Substitutions in a nanobody against a protein with a dinitrogenase iron-molybdenum cofactor biosynthesis-like domain

The surface this nanobody covers consists of a loop bearing a phenylalanine among mostly polar neighbours, an adjacent strand and the beginning of a helix. It belongs to the target, a protein with a dinitrogenase iron-molybdenum cofactor biosynthesis-like domain. All structures and changes in binding described here come from computation, and none is measured.

Target sequence: MKICITSRGTDLFSQCDPRFGRCPYFVIVDHDSMSFEALENPGPLAEGGAGIKAAQALTALNVDVLLTGNMGPNASSVLDAAGIKVYTGIEGTVEDTVSQYRKGQLDLIGDATTSTQHKINSGSKPELSGPKCNKRQ

Starting nanobody: EVQLVESGGGVVQPGGSLRLSCAASGFTSSTYGGAWYRQAAGIERELIASISNDGSIYYVDSVKGRFTISRDNSENTMYLQMNSLRAEDTGLYYCARIDSSGVGRLYWGQGTLVTVSS

In silico complex, binder last:
């Protein structure tokens, strides 16, 4: 099983980045071995639709699970069509987010309340909320 | 074989200092990420300090300003300088290191015990 984490850097000890379309890197982790590779996200270079560009790049990588913070509805639809499970609520390092996933501490998009669109904050249009990954309580 | 060996643990009074070392051997990459974890009795192992492969440093709030992670440019050794130690810093300290020649992998040391008591 391959897990992708949105990241500010290229290894397991880099800070995660909650921004799906605009994070600089994807870190792709093999769940069983914890081996990993880092890839540049093409989304930030897009003049529009950074989230869709990022989502299309992920579908080519045989990723089963995405761990991130924020995602627009168009990107979410692309990943859902590809069968990629998306979890939110990431914080800390890339390694921390894999640990949170294993412990069931992350929120599956579309599981409890909607099957077609993510919702990060109730009552507002989703835009990327402030980063959680830079802050430990 | 790859090996990480922690050293520098011991007994110290509150307010004291210790310096932990993590000596690595058998690794193929000269550029690496590494971290220190702490396990107190009855608690899961927690990340407390890390340095990524590009040099970015992270600390949990409970050690920020008191602990300093570093690595030796010419040696395969990573350090944790621990100042202003408190009773709650007592625990088993593990180093972890990435070997990233191609596909990255995480390796663990055996741990070194730090006891902070009056």
């Amino acid at each position: 099983m391959k897990i992708c984490i949105t990241s500010r850097g290229t290894d397991l000890f880099s800070q995660c980045d909650p921004r799906f379309g605009r994070c600089p890197y994807f870190v792709i982790v093999d769940h069983d071995s914890m081996s990993f590779e880092a890839l540049e996200n093409p989304g930030p270079l897009a003049e529009g639709g950074a989230g869709i560009k990022a989502a299309q790049a992920l579908t080519a990588l045989n990723v089963d699970v995405l761990l991130t913070g924020n995602m627009g509805p168009n990107a979410s639809s692309v990943l859902d069509a590809a069968g990629i499970k998306v979890y939110t609520g990431i914080e800390g390092t890339v390694e921390d987010t894999v640990s949170q996933y294993r412990k069931g501490q992350l929120d599956l998009i579309g599981d409890a309340t909607t099957s077609t669109q993510h919702k990060i904050n109730s009552g507002s249009k989703p835009e990327l909320s402030g980063p959680k990954c830079n802050k430990r309580q | 074989e790859v090996q990480l060996v922690e050293s520098g643990g011991g007994v110290v009074q509150p307010g004291g200092s210790l310096r932990l070392s993590c000596a690595a051997s058998g690794f193929t990459s000269s550029t690496y990420g590494g971290a220190w974890y702490r396990q107190a009795a009855g608690i899961e192992r927690e990340l407390i300090a890390s340095i990524s492969n590009d040099g970015s440093i992270y600390y949990v709030d409970s050690v920020k300003g008191r602990f300093t992670i570093s690595r030796d440019n010419s040696e395969n050794t990573m350090y944790l300088q621990m100042n202003s130690l408190r009773a709650e810093d007592t625990g088993l300290y593990y180093c972890a290191r990435i070997d990233s020649s191609g596909v990255g992998r995480l390796y663990w040391g055996q741990g070194t015990l730090v006891t902070v008591s009056s």

Numbering is sequential along each chain and follows no antibody scheme. At the start, binder residues Ala35, Tyr37, Ser50, Ser52, Ile98 and Leu106 surround target Phe13, while the binder's CDR3 loop reaches the strand around target Phe36. Each variant is made from the best design so far, called the parent, and compared with it. All substitutions are in the binder.

Q: What does G102I do in CDR3?

A: It is expected to leave affinity about the same. Binder Gly102 has no lasting contact with the target, whereas isoleucine rests against target Ala38 and forms a backbone-to-backbone hydrogen bond with it. Binder Ser101 also gains a backbone hydrogen bond to target Thr10, and binder Arg105 meets target Ser35. These additions bring no clear benefit, and the parent stays.

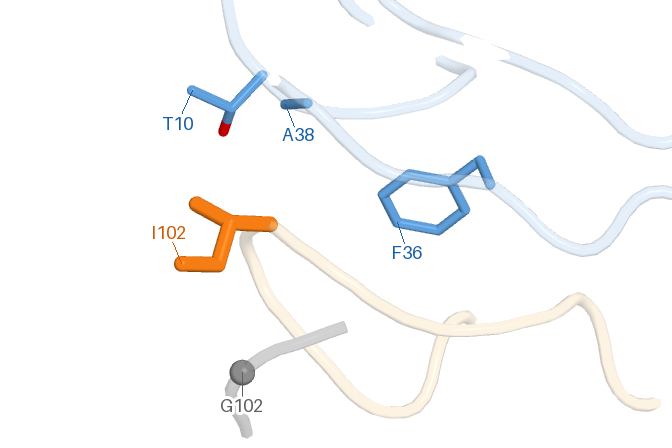
G102I near target Thr10, Phe36 and Ala38, with the old binder laid onto the new pose, the old residue gray, the new one orange and target residues blue. Throughout, dashed lines are the polar contacts of just the one model drawn; a bond that most other predictions lack is treated as absent in the text.

Q: How does I98F, also in CDR3, fare?

A: This substitution is expected to reduce affinity greatly. Binder Ile98 lies against target Asp11, Leu12, Phe13 and Phe36, bridging the loop and the strand. With phenylalanine there, the binder cannot be placed reliably on the target. Both side chains are hydrophobic, so the likely difficulty is fitting a larger, rigid ring into this space.

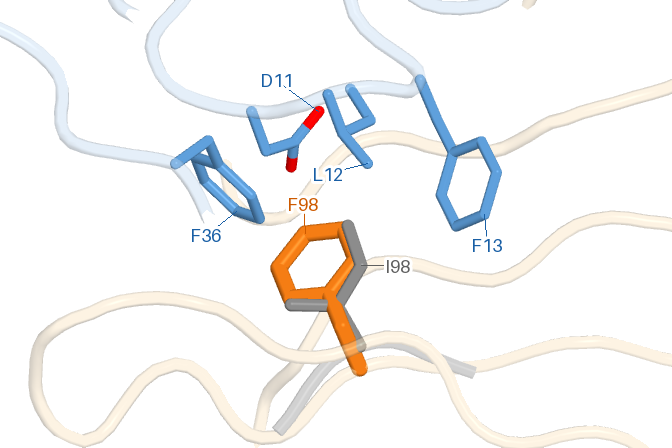
I98F with target Asp11, Leu12, Phe13 and Phe36.

Q: What follows from S50T in CDR2?

A: Reduced affinity is expected. Binder Ser50 sits against target Phe13, and the threonine variant has no dependable binding arrangement. Threonine keeps the hydroxyl and adds only a methyl group, which suggests there is little spare room beside the target's ring.

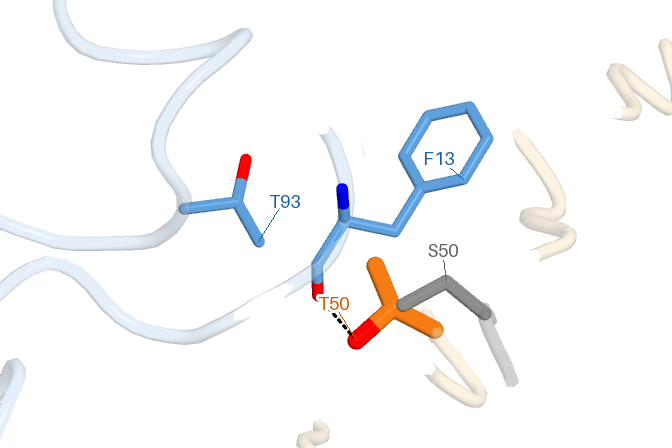
S50T with target Phe13 and Thr93.

Q: What happens with G33F in CDR1?

A: The variant is expected to have much lower affinity. Binder Gly33 only grazes target Asp11 and Phe13, yet with phenylalanine the modelled complex becomes uncertain. A large side chain may crowd the target loop, or the binder's backbone may need the flexibility of glycine.

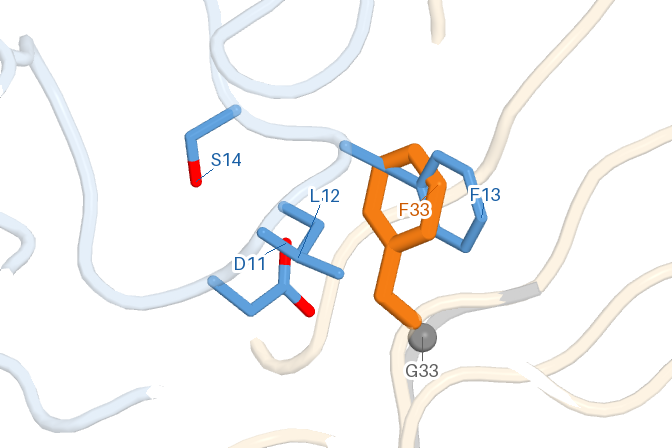
G33F laid onto the parent's pose, with target Asp11, Leu12, Phe13 and Ser14.

Q: What is the effect of N53T in CDR2?

A: Little change in affinity is expected. Binder Asn53 hydrogen-bonds to target Thr10 and lies against target Asp11, with which it also has a backbone hydrogen bond. Threonine keeps that backbone bond and trades the Thr10 bond for one to Asp11. One small polar residue seems able to stand in for the other, and the parent keeps asparagine.

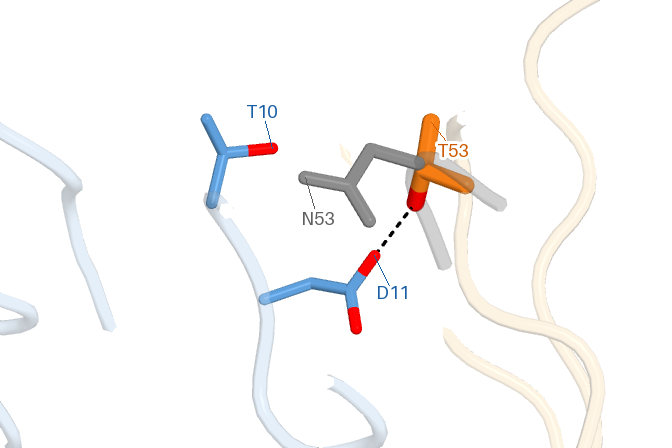
N53T with target Thr10 and Asp11.

Q: How do G33R, S50M and G104S act together?

A: They are expected to reduce affinity sharply. In the parent, Gly33 brushes target Asp11 and Phe13, Ser50 contacts target Phe13, and the backbone of Gly104 hydrogen-bonds to that of target Phe36. The variant yields no trustworthy complex. Crowding at binder positions 33 and 50 would agree with the earlier single substitutions, but the three effects cannot be separated.

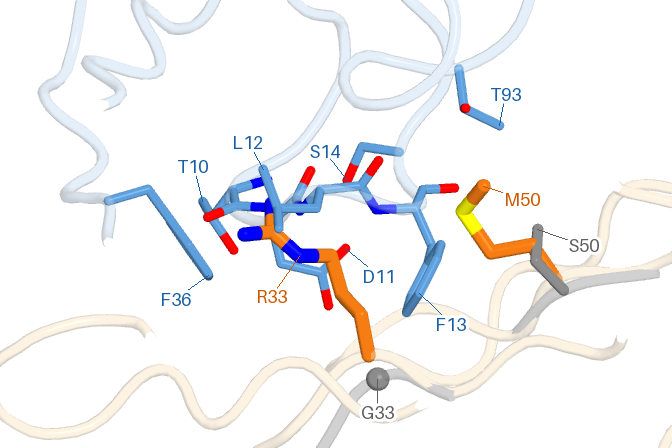
G33R and S50M laid onto the parent's pose, with target residues including Asp11, Phe13 and Thr93.

Q: What about S52V, N53K and I98M in combination?

A: A large reduction in affinity is expected. All three parent residues touch the target loop: Ser52 at Phe13, Asn53 at Thr10 and Asp11, and Ile98 from Asp11 to Phe13. Lysine could in principle pair with target Asp11, but the variant's placement is too uncertain to show any contacts. No single substitution can be blamed from this result.

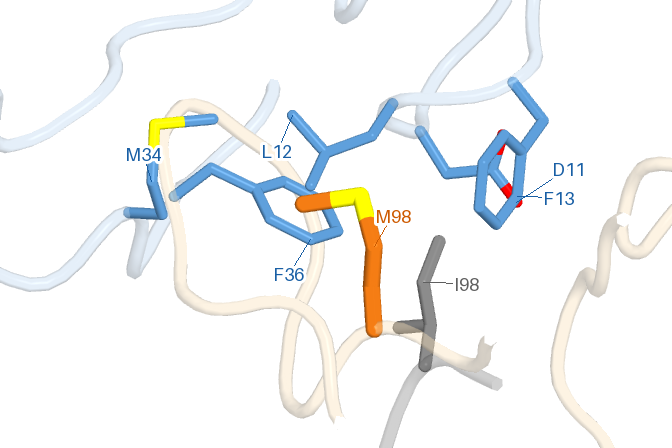
I98M laid onto the parent's pose, with target Asp11, Leu12, Phe13, Met34 and Phe36.

Q: What does Y58N do in CDR2?

A: It is expected to enhance affinity. Asparagine rests against target Thr93 just as tyrosine does, while binder Ile98 loses its contact with target Leu12. The contacts do not explain the gain, although a smaller polar side chain may sit more comfortably beside the threonine. This variant becomes the parent.

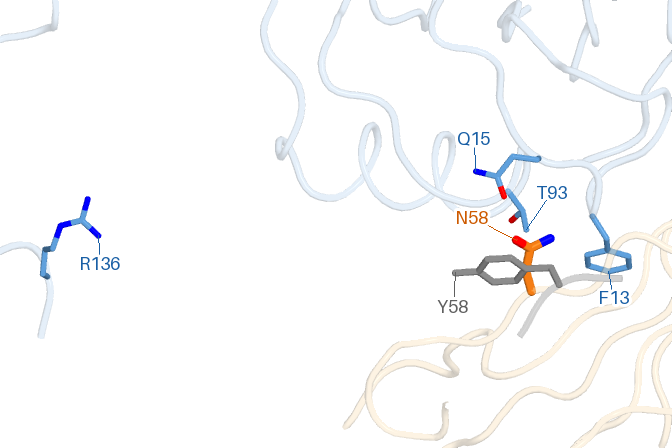
Y58N with target Phe13, Gln15, Thr93 and Arg136.

Q: How does the nearby substitution S56Y fare?

A: Enhanced affinity is expected. Binder Ser56 makes no persistent contact, but tyrosine reaches target Ser14, Gln15 and Thr93. Binder Ser52 also gains contact with target Ser14, though binder Tyr37 loses its packing against target Glu95. A broad ring with a polar tip plausibly suits this patch of uncharged polar residues. S56Y is carried forward along with Y58N.

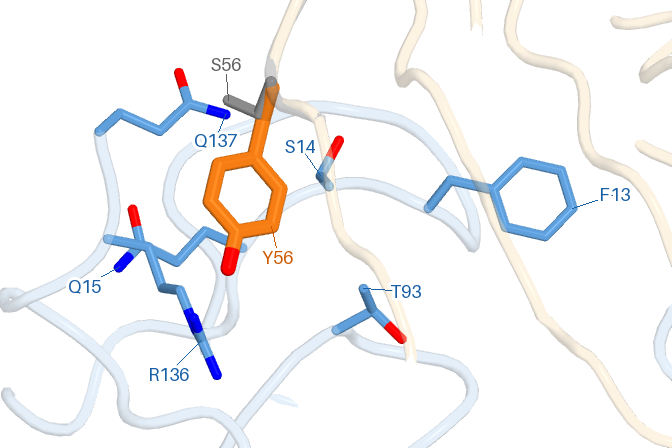
S56Y, with the old binder laid onto the new pose, near target residues including Ser14, Gln15 and Thr93.

Q: What does S52V do on its own?

A: It is expected to reduce affinity severely. Binder Ser52 now touches target Phe13 and Ser14, and with valine no reliable complex emerges. Valine removes a hydroxyl and adds a branch close to the backbone, either of which could spoil a close fit. It may also account for much of the loss in the earlier combination containing it.

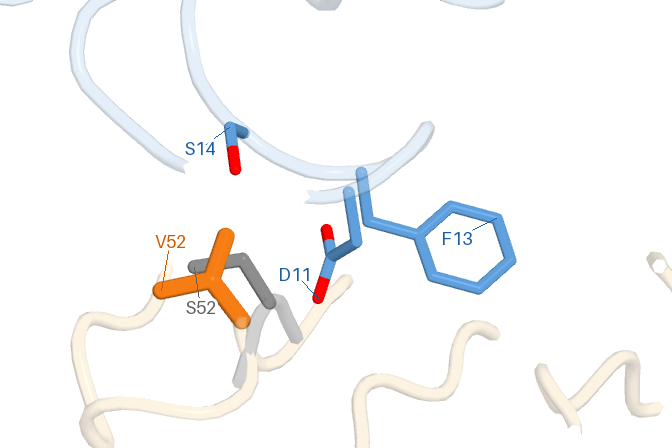
S52V with target Asp11, Phe13 and Ser14.

Q: What comes of I57V in CDR2?

A: Affinity is expected to stay essentially level. Neither isoleucine nor valine at binder position 57 holds a contact with the target, so trimming one carbon probably matters little to the interface. The parent keeps Ile57.

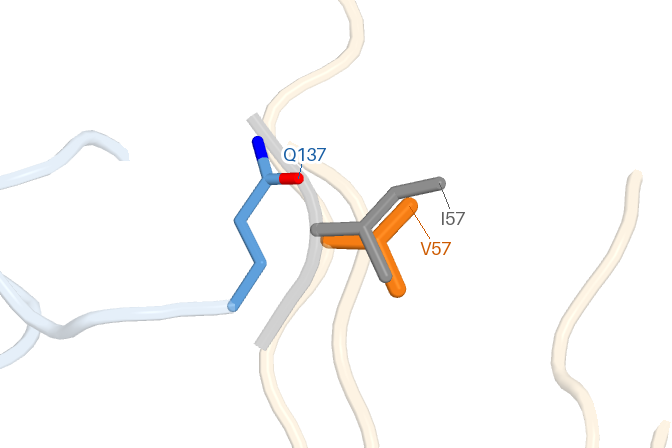
I57V with target Gln137.

Q: What is the effect of Y56V?

A: The substitution is expected to reduce affinity. Binder Tyr56 covers target Ser14, Gln15 and Thr93, while valine keeps hold of none of them, and the contact between binder Ser52 and target Seq14 disappears too. Since neither serine nor valine engages this patch, the reach and breadth of tyrosine seem to be what count. Tyr56 stays.

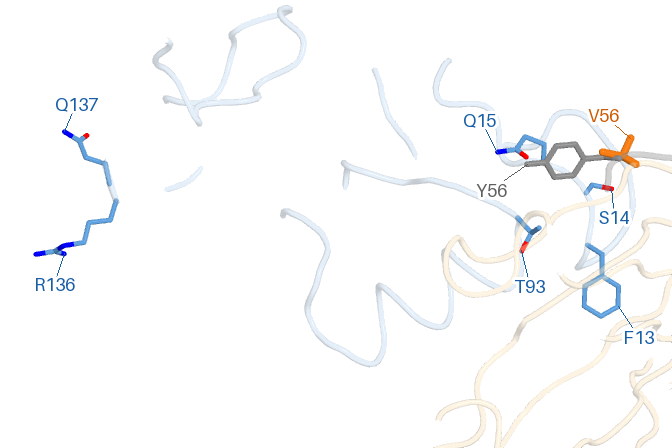
Y56V near target residues including Ser14, Gln15 and Thr93.

Q: How do G34Y, I51W and N58H act together?

A: The set is expected to enhance affinity. Binder positions 34 and 51 only skim target Phe13 both before and after, and His58 keeps the contact that Asn58 has with target Thr93. Binder Tyr37 regains its packing against target Glu95. The large rings at 34 and 51 may act within the nanobody by adjusting its binding face, but the contacts say little and no substitution can be credited alone. All three pass into the new parent.

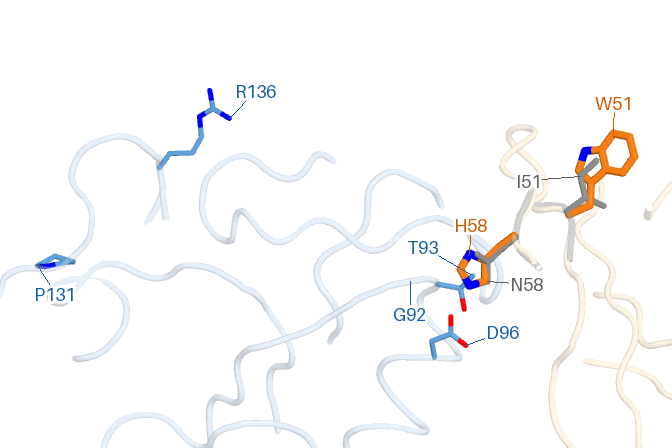
N58H and I51W with target Gly92, Thr93, Asp96, Pro131 and Arg136.

Q: What happens with Y34S, N53R and Y56R?

A: A steep fall in affinity is expected. In the parent, Tyr34 lightly touches target Phe13, Asn53 hydrogen-bonds to target Thr10 and Asp11, and Tyr56 lies on target Ser14 and Gln15. The variant has no well-defined position on the target. Long, charged arginines may fit this loop poorly despite its acidic Asp11, although losing the ring at binder position 34 could also contribute.

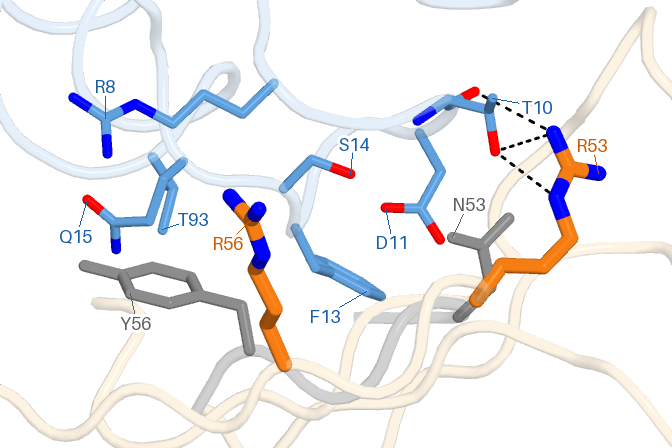
N53R and Y56R near target residues including Thr10, Asp11, Ser14 and Gln15.

Q: What if Y34G, Y56S and H58Y restore the starting residues at those positions?

A: This is expected to reduce affinity greatly. Binder Gly34 grazes target Phe13 as tyrosine does, but Ser56 gives up the contacts with target Ser14 and Gln15, and binder Tyr37 loses its hydrogen bond to target Glu95. Binder Tyr58 keeps target Thr93 and adds packing and a hydrogen bond with target Asp96, apparently without making up the difference. The result agrees with the single substitutions at 56 and 58.

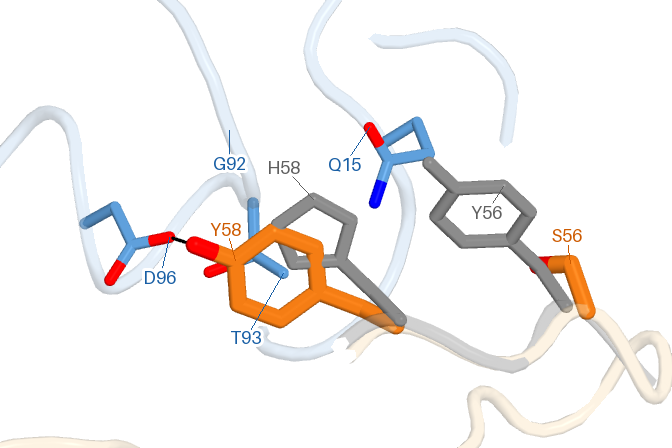
H58Y and Y56S, with the old binder laid onto the new pose, near target Gln15, Gly92, Thr93 and Asp96.

Q: What do Y34V, Y56S and G104H do together?

A: Much reduced affinity is expected. Binder Val34 still just brushes target Phe13, and Ser56 again loses target Ser14 and Gln15. Binder His104 preserves the backbone hydrogen bond with target Phe36 and also leans against that residue. Binder Asn53 gains a hydrogen bond to target Asp11, and binder Arg105 replaces Val103 against target Ser35. Losing Tyr56 probably contributes to the decline, though its share is not isolated, and the parent stays.

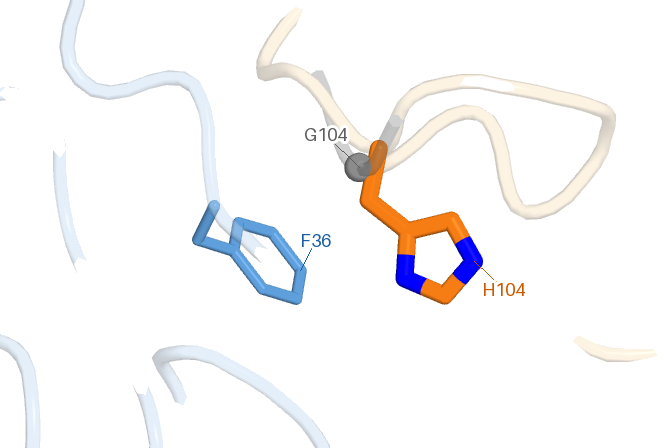
G104H with target Phe36.

The best design overall carries G34Y, I51W, S56Y and Y58H, with histidine reached by way of asparagine. It is expected to have far higher affinity than the starting nanobody, and its interface is predicted with confidence.

Final nanobody: EVQLVESGGGVVQPGGSLRLSCAASGFTSSTYGYAWYRQAAGIERELIASWSNDGYIHYVDSVKGRFTISRDNSENTMYLQMNSLRAEDTGLYYCARIDSSGVGRLYWGQGTLVTVSS

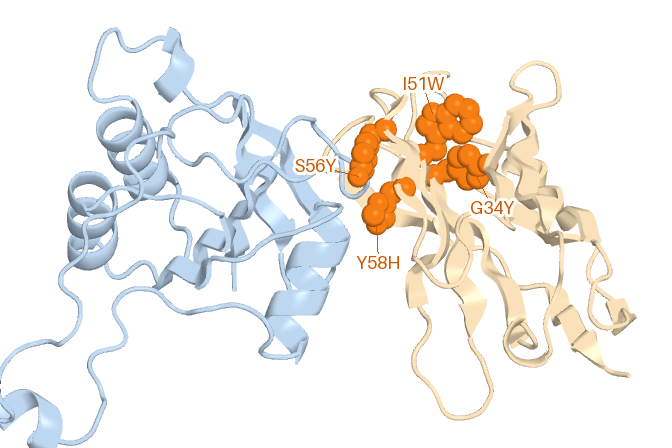
The whole final complex, with the target pale blue, the binder pale orange and the side chains that differ from the start as orange spheres.

The predictions favor a close fit around target Phe13, formed by small binder residues at Ala35, Ser50 and Ser52 and aliphatic ones at Ile98 and Leu106. Beside it, they favor tyrosine at binder position 56 to cover target Ser14 and Gln15, and asparagine or histidine at 58 against target Thr93. His58, Tyr34 and Trp51 are supported only as a group. Binder position 53 accepts asparagine or threonine for hydrogen bonding to the target loop. The best design also retains hydrogen bonds from binder Tyr37 to target Glu95 and between the backbones of binder Gly104 and target Phe36.

In the binder, the predictions argue against bulk at 33, branched residues at 50 and 52, phenylalanine at 98 and short side chains at 56. Positive residues facing the target loop fare poorly too, though they appear only in combinations. Extra contacts alone do not assure higher predicted affinity, and the favored design extends its coverage while leaving the small residues around target Phe13 in place.